# Nanobody loops against a DUF2288 protein

The starting design is a nanobody that sits with all three CDR loops against a DUF2288 domain-containing protein from Gammaproteobacteria.

Target: MSQQAPDPKDPQLLRQKLALETARIGWRELEAHHARGVVVQVADQLDLVEVAMQLISDNKPQFEAWLASGEIGPVADADAHTWHHESAAVWALVVAPWVLVQQRGENEAAGKPASARLQ

Starting nanobody: QVQLVETGGGLVQAGGSLRLSCAASGNVSNINSMGWYRQAPGKQRELVAAIGYFGRAEYADSVQGRFTISRDNAKNAVYLQMNSLTPEDTAVYFCNAFEYSAARGGGAEDYWGQGTQVTVSS

In silico complex, binder last:
Amino acid sequence: MSQQAPDPKDPQLLRQKLALETARIGWRELEAHHARGVVVQVADQLDLVEVAMQLISDNKPQFEAWLASGEIGPVADADAHTWHHESAAVWALVVAPWVLVQQRGENEAAGKPASARLQ
Amino acid sequence: QVQLVETGGGLVQAGGSLRLSCAASGNVSNINSMGWYRQAPGKQRELVAAIGYFGRAEYADSVQGRFTISRDNAKNAVYLQMNSLTPEDTAVYFCNAFEYSAARGGGAEDYWGQGTQVTVSS
């Protein structure tokens, strides 16, 4: 194992580090972030780490395409309320100032959040 | 610009304990990971422990069970509790912080402290 700090721009190392920093966390721990408007929901069919990599690389065309398709977007307050009541957990990954979240689970289509469809 | 300030190093007898602290200051937001590396004379710098924003910790095999990393996100601070120290733990310990940013232009930034000496006498 290398003893040097990883090159932050090496895509293979960046992907590995982002995967390690992705966490399953209770929605209630993110409610302050939601209140500040920095939570971005990522649709279940997307790879959360790949979305983070495109943000870090400033790939505006890809990010705009995901927004237009509804594959990323804010968490609707109604969904946040439901997740609070249910003590739901999400996958979470920080790319400052944003917190990317994904609800991914066994019933992914049935659990798709309404905020991914906000128009 | 982020600055890291380390404290808590020093001289201790084998079997003893030390607690290292490091706080980040400057234009910080949500620092993704923070951690500690160490470098002994004549050796390469090696990871000791790292902890992600949400508290997931990793440890080098040589310190597992003896060292505990923790962080306080409100303070952008990271701590290393070092127990059962041996002379092999003697090194300069460096605080590290890593930030992934979507801010203008995007990026990933790697910040380092100046290091603090830990010396474990036999």

Numbering runs sequentially along each chain, with no antibody scheme. All structures and binding outcomes here are computed, and none has experimental support.

In CDR1, N32 and S33 hydrogen-bond to target E21. In CDR2, F54 rests on target A23, I25, L30, A92 and V94. In CDR3, F98 and Y100 lie against the helix carrying target K17, while backbone hydrogen bonds tie the loop to target A96 and I56.

Each variant is built on and compared with the template, meaning the best design so far. Swaps are always in the binder.

## The loops around target K17, E21 and V94

Relative to the starting design, S29I+N32D weakens the predicted association. S29 only grazes target A96, but N32 hydrogen-bonds to target E21 and the V94 backbone. Aspartate would put a negative charge beside that glutamate, a plausible problem, although the variant has no reliable pose to inspect. The starting design remains the template.

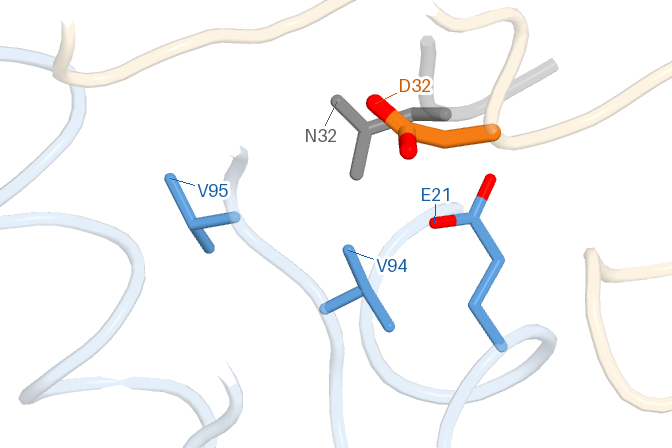
N32D by target E21, V94 and V95, with the old side chain gray, the new one orange and target residues blue. Throughout, dashed lines are the polar contacts of just the one model drawn; a bond that most other predictions lack is treated as absent in the text.

The effect of S33I+A108I is favorable for predicted binding. I33 trades serine's hydrogen bond to target E21 for packing on K17 and L20. I108 keeps alanine's contact with target P8 and also reaches L14 and I56. Added nonpolar contact probably outweighs the lost bond and binder Y100's lost packing on E21. This pair becomes the template.

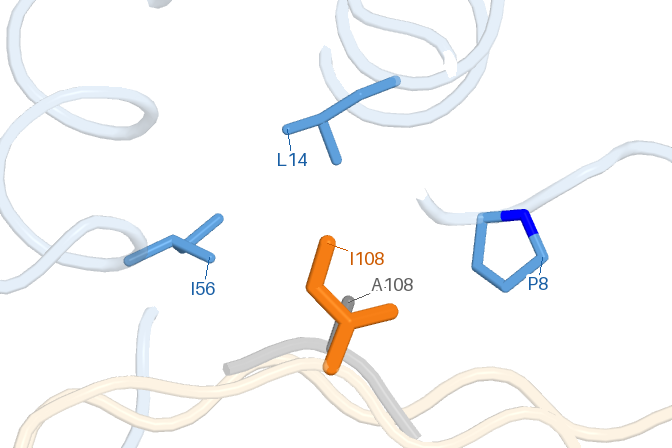
A108I with target P8, L14 and I56.

All told, the I51P+F54L variant is predicted to bind much more weakly. I51 hardly meets the target, but proline could distort its strand, and leucine offers less surface than F54 to the target's hydrophobic patch. With no dependable pose, either could be responsible. The template stays.

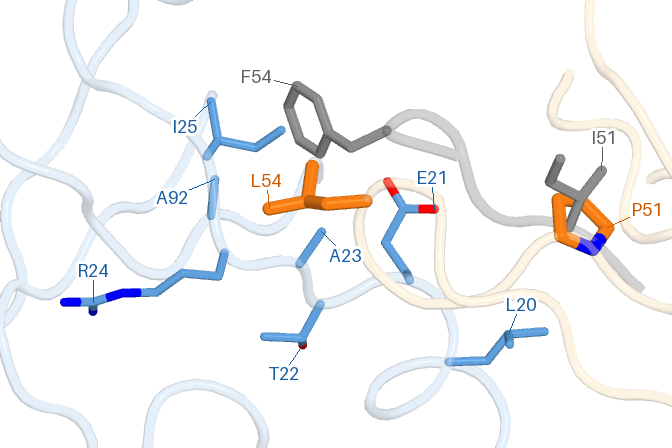
I51P+F54L laid onto the template's pose, near target L20, A23, I25 and A92.

Compared with the template, F98E+A102V strengthens the modelled association. E98 replaces ring packing on target P8 and K17 with a salt bridge to K17. V102 keeps the backbone bond to target A96 and adds packing on L55. The pose shifts: binder N30 and Y53 gain hydrogen bonds, while I33 loses its packing. Both swaps carry forward, their separate contributions unknown.

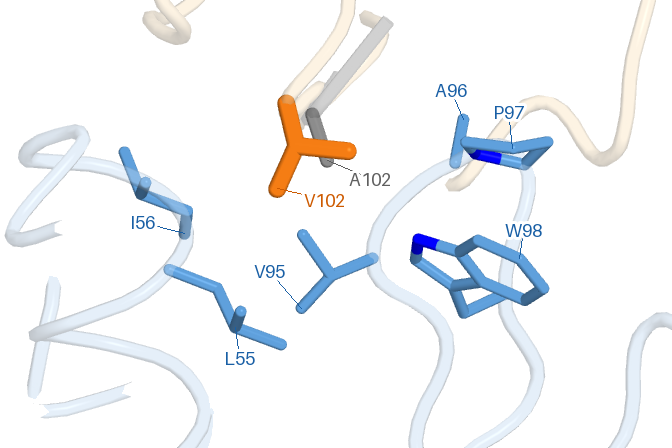
A102V with target L55, V95 and A96.

For I33Q+I108L, the computed effect on binding is unfavorable. Q33 hydrogen-bonds to target K17 and E21, where I33 now only brushes K17, and binder Y100 gains contacts with E21. However, L108 touches only target P8, whereas I108 covers K9, L14 and I56. The new polar contacts may not repay that loss. Neither swap is kept.

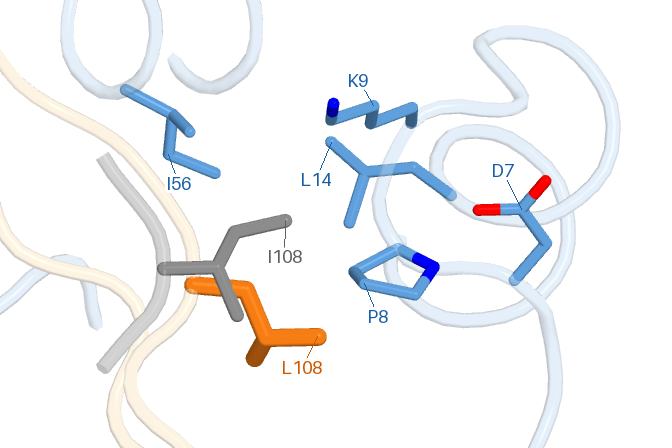
I108L with target P8, K9, L14 and I56.

Overall, N32S+F54L is expected to bind far more weakly, and no clear pose emerges. Serine may be too short for N32's bond to the target V94 backbone, and the F54 ring again leaves its patch. F54L is common to two large drops, which is suggestive, but it is paired with another swap in each. The template is unchanged.

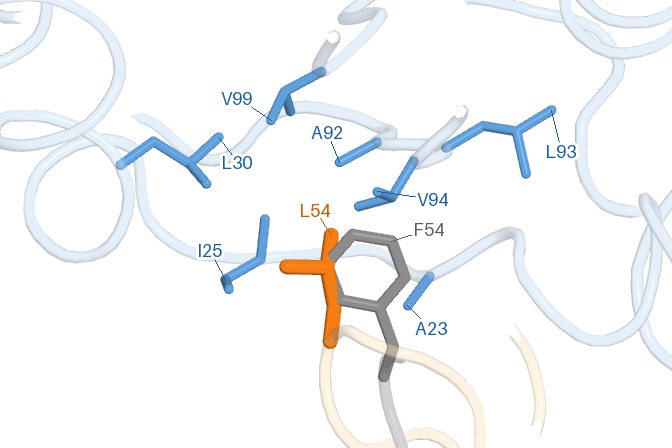
F54L with target A23, I25, A92 and V94.

Against the template, Y53V+E99Q+V102I sharply weakens the predicted association. The binder docks differently. V53 meets target P97 in place of tyrosine's H33 and V94, and Q99 has no lasting contact where E99 touched A96. I102 leaves target L55 and the A96 backbone bond for V40, F63, G73, P74 and W98, so its longer list of neighbors reflects relocation. All three swaps are dropped.

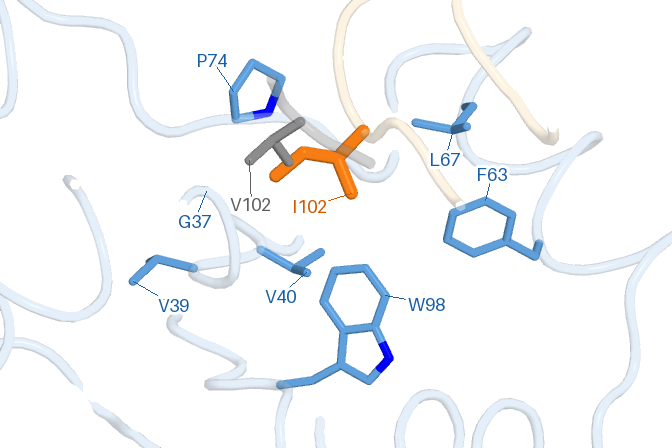
V102I, with the old binder laid onto the new pose, near target V40, F63, P74 and W98.

## CDR1 and the first half of CDR3

N32I comes out favorable for predicted binding. Asparagine's bond to the target V94 backbone gives way to isoleucine packing on target E21, presumably along its hydrocarbon stem. In this setting, nonpolar contact seems to serve better than that hydrogen bond. I32 joins the template.

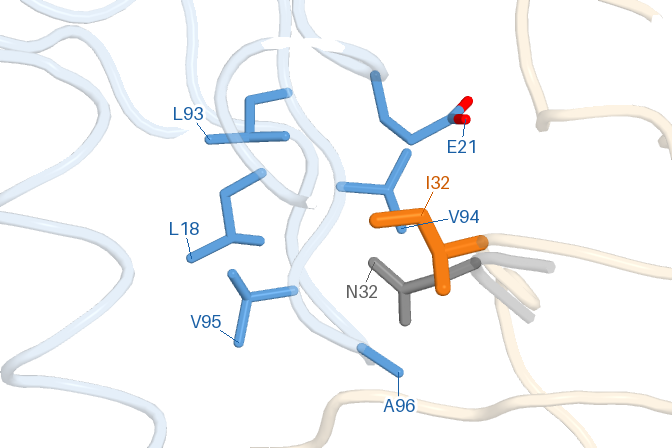
N32I with target E21 and V94.

The Y100I variant is modelled as binding much more weakly. Y100 packs on target L14, L18 and I56 and pairs its backbone with A96. The smaller isoleucine may not hold this spot with the surrounding residues as they are, but there is no trustworthy pose to check. Y100 stays.

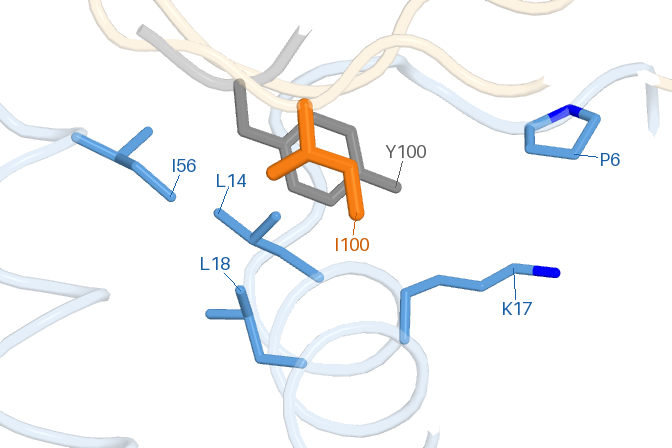
Y100I with target L14, L18 and I56.

Relative to the template, E98F greatly weakens the computed association. It removes the salt bridge to target K17 and leaves no convincing pose. Phenylalanine sat here in the starting design, so the loss probably depends on the residues now around it. E98 is retained.

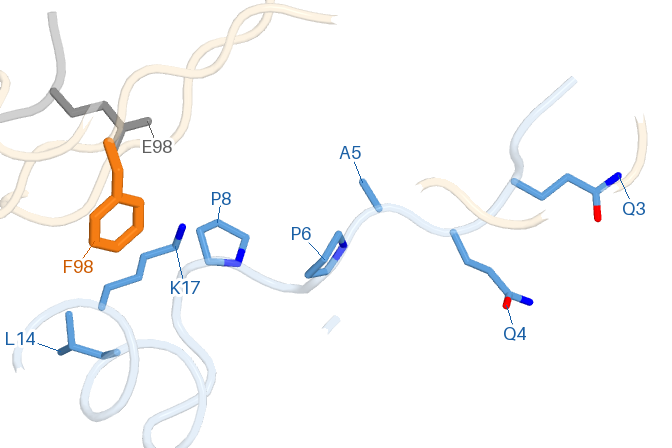
E98F with target P8, L14 and K17.

The predicted effect of N30Y is favorable. N30 hydrogen-bonds to the target P97 backbone, whereas Y30 hydrogen-bonds to target H33 and R36 and packs on H33, V38, V94, P97 and V99. A broad ring with a polar tip seems well suited to this mixed surface, even though binder Y53 loses its own bond to H33. Y30 enters the template.

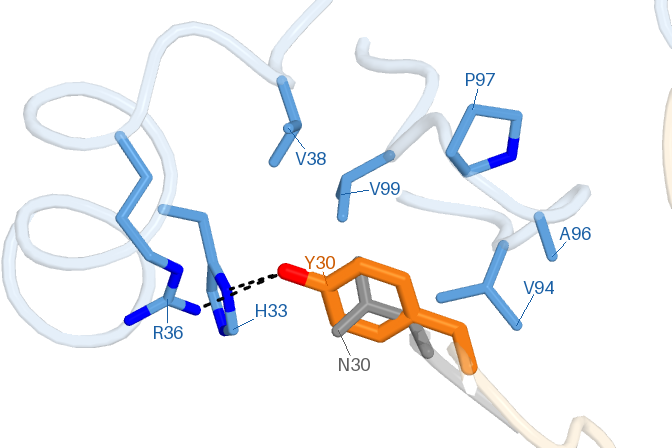
N30Y with target H33, R36, V38, V94, P97 and V99.

Taken together, Y30I+V102I is predicted to bind far more weakly, with no settled pose. Isoleucine lacks Y30's reach and hydroxyl, and the extra carbon at 102 might crowd the spot by target L55 and A96. The two effects cannot be separated, and the template holds.

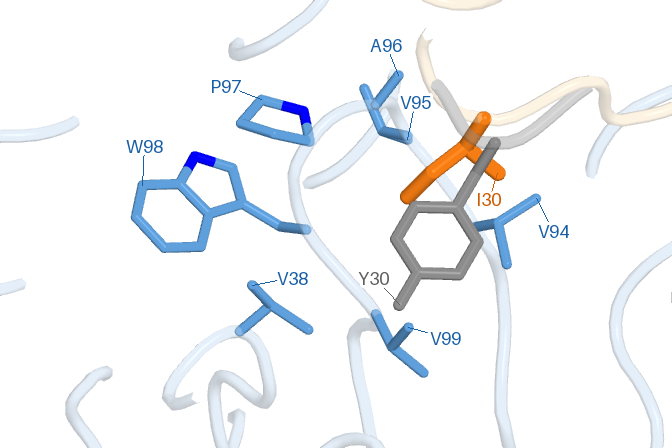
Y30I laid onto the template's pose, near target V38, V94, P97 and V99.

Compared with the template, I33R+E98D severely weakens the modelled association. I33 packs on target K17 and E21, and binder E98 pairs with that lysine. Arginine would bring a positive charge near K17 just as the shorter aspartate makes the salt bridge harder to form. This is inference, since the pose is unresolved. Neither swap is carried forward.

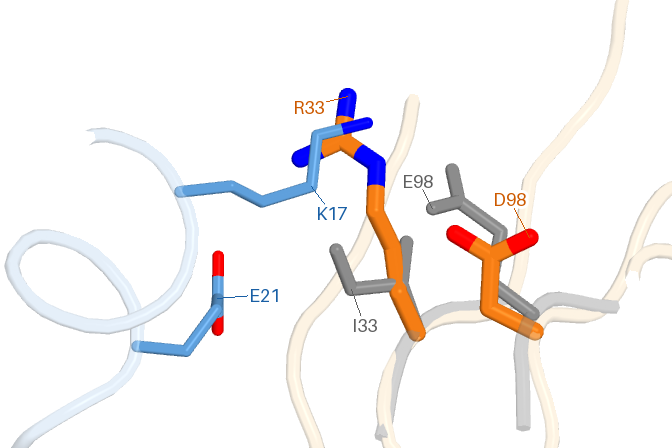
I33R+E98D laid onto the template's pose, beside target K17 and E21.

For Y30S+I32N+E98F, the computed effect is strongly unfavorable. N32 bonds to target E21 and the V94 backbone, and F98 trades the salt bridge for packing on target P8 and K17. S30, though, keeps none of tyrosine's contacts. As the pose shifts, binder R56 loses a salt bridge to target E21, and Y100 loses its backbone bond to A96. These losses likely outweigh the scattered gains, and the template stands.

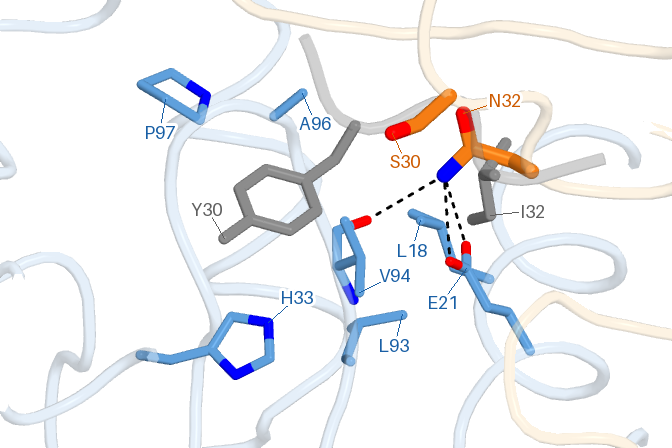
Y30S+I32N with target E21, H33, V94 and P97.

All told, Y100M+S101I is expected to bind much more weakly. Flexible methionine replaces the ring on target L14, K17, L18 and I56, and bulky isoleucine replaces a serine lying against A96. Either might disturb the loop's backbone pairing, but no reliable pose shows how. Both are discarded.

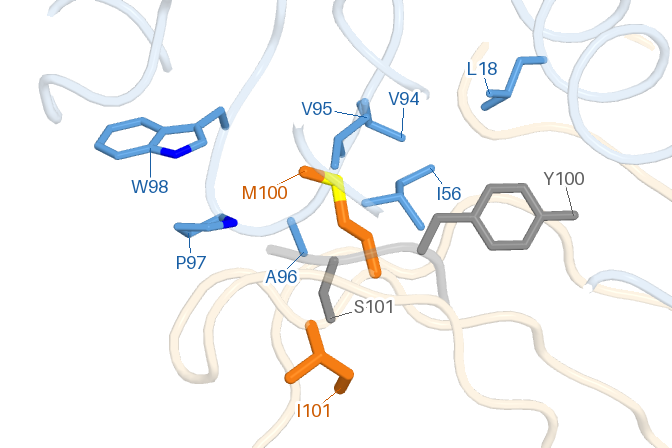
Y100M+S101I laid onto the template's pose, near target L18, I56 and A96.

Relative to the template, I32N+E98F+Y100I strengthens the predicted association. N32 regains its bonds to target E21 and the V94 backbone. F98 gives up the salt bridge but spreads over target P8, L13, L14 and K17. I100 keeps target L14, L18, I56 and the A96 bond, exchanging K17 for V95. The pose shifts, with binder Y30 leaving target H33 and V38, and I33, F54 and R56 gaining contacts.

E98F and Y100I each lowered predicted binding alone, so context matters. Perhaps the smaller residue at 100 lets the ring at 98 settle onto the helix, with N32 steadying the arrangement. All three swaps go into the template.

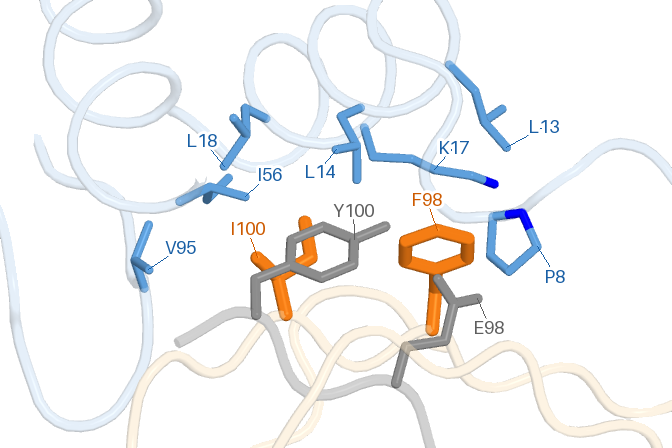
E98F+Y100I with target P8, L13, L14, K17, L18, I56 and V95.

## CDR2 and the surface around target L20

G52R is strongly unfavorable for predicted binding. G52 lies just within reach of target L20 and E21. Although arginine might seem a good partner for the glutamate, no credible pose results, which suggests there is too little room or that the loop needs glycine's flexibility. G52 stays.

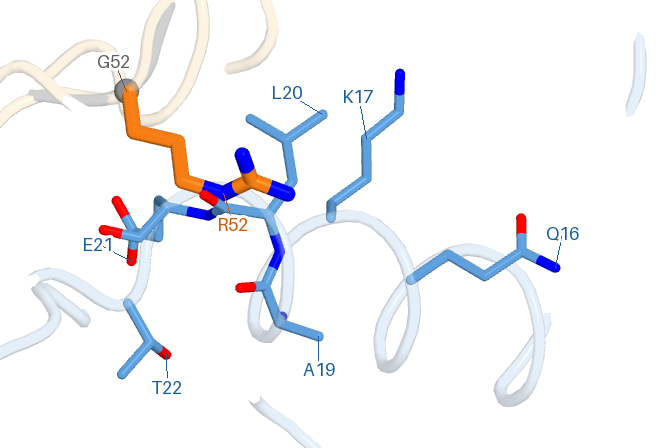
G52R laid onto the template's pose, near target L20 and E21.

The I33L+F54I variant is predicted to bind far more weakly. L33 keeps target K17 and L20 but loses E21. I54 keeps target I25, A92 and V94 but misses L30, L93 and V99, which the ring reaches. Binder N32 also loses target E21, and R56 its bond to the T22 backbone. Hydrophobicity without the matching shape seems insufficient, and the template is retained.

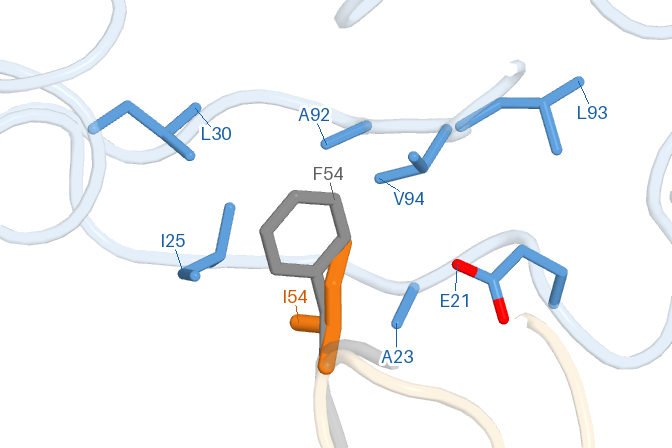
F54I with target I25, L30, A92, L93 and V94.

## What this target wants

The best design overall is the template produced by I32N+E98F+Y100I. It differs from the start by N30Y+S33I+Y100I+A102V+A108I, and is predicted to bind far better, with a confidently modelled interface.

Final nanobody: QVQLVETGGGLVQAGGSLRLSCAASGNVSYINIMGWYRQAPGKQRELVAAIGYFGRAEYADSVQGRFTISRDNAKNAVYLQMNSLTPEDTAVYFCNAFEISVARGGGIEDYWGQGTQVTVSS

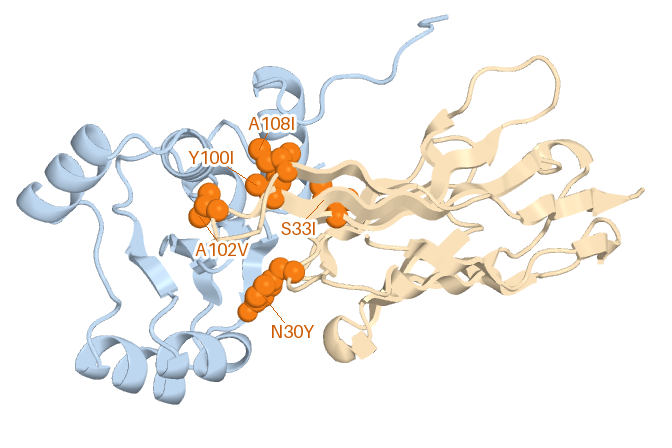
The final complex, target pale blue and binder pale orange, with side chains that differ from the start as orange spheres.

The predictions favor a largely hydrophobic CDR3. Aromatic F98 and branched I100 and I108 cover the target surface around P8, L14, L18 and I56, while compact V102 meets target L55 and V95. Binder residues 100 to 103 hydrogen-bond to the target A96 backbone, a pairing worth preserving.

In CDR1, they favor tyrosine at 30, finally resting on target V94 and A96, and isoleucine at 33 against target K17, L20 and E21. Position 32 takes isoleucine alongside E98 and Y100, but the best combination uses asparagine to bond to target E21 and the V94 backbone. In CDR2, they favor glycine at 52 and phenylalanine at 54, spanning the patch from target I25 to V99.

The models argue against bulk at 52 and, less directly because other swaps came along, against losing the rings at 30 and 54, negative charge at 32, positive charge at 33, isoleucine at 102 and leucine at 108. Avoid judging positions 32, 98 and 100 separately, since the side chain favored at each appears to depend on its neighbors.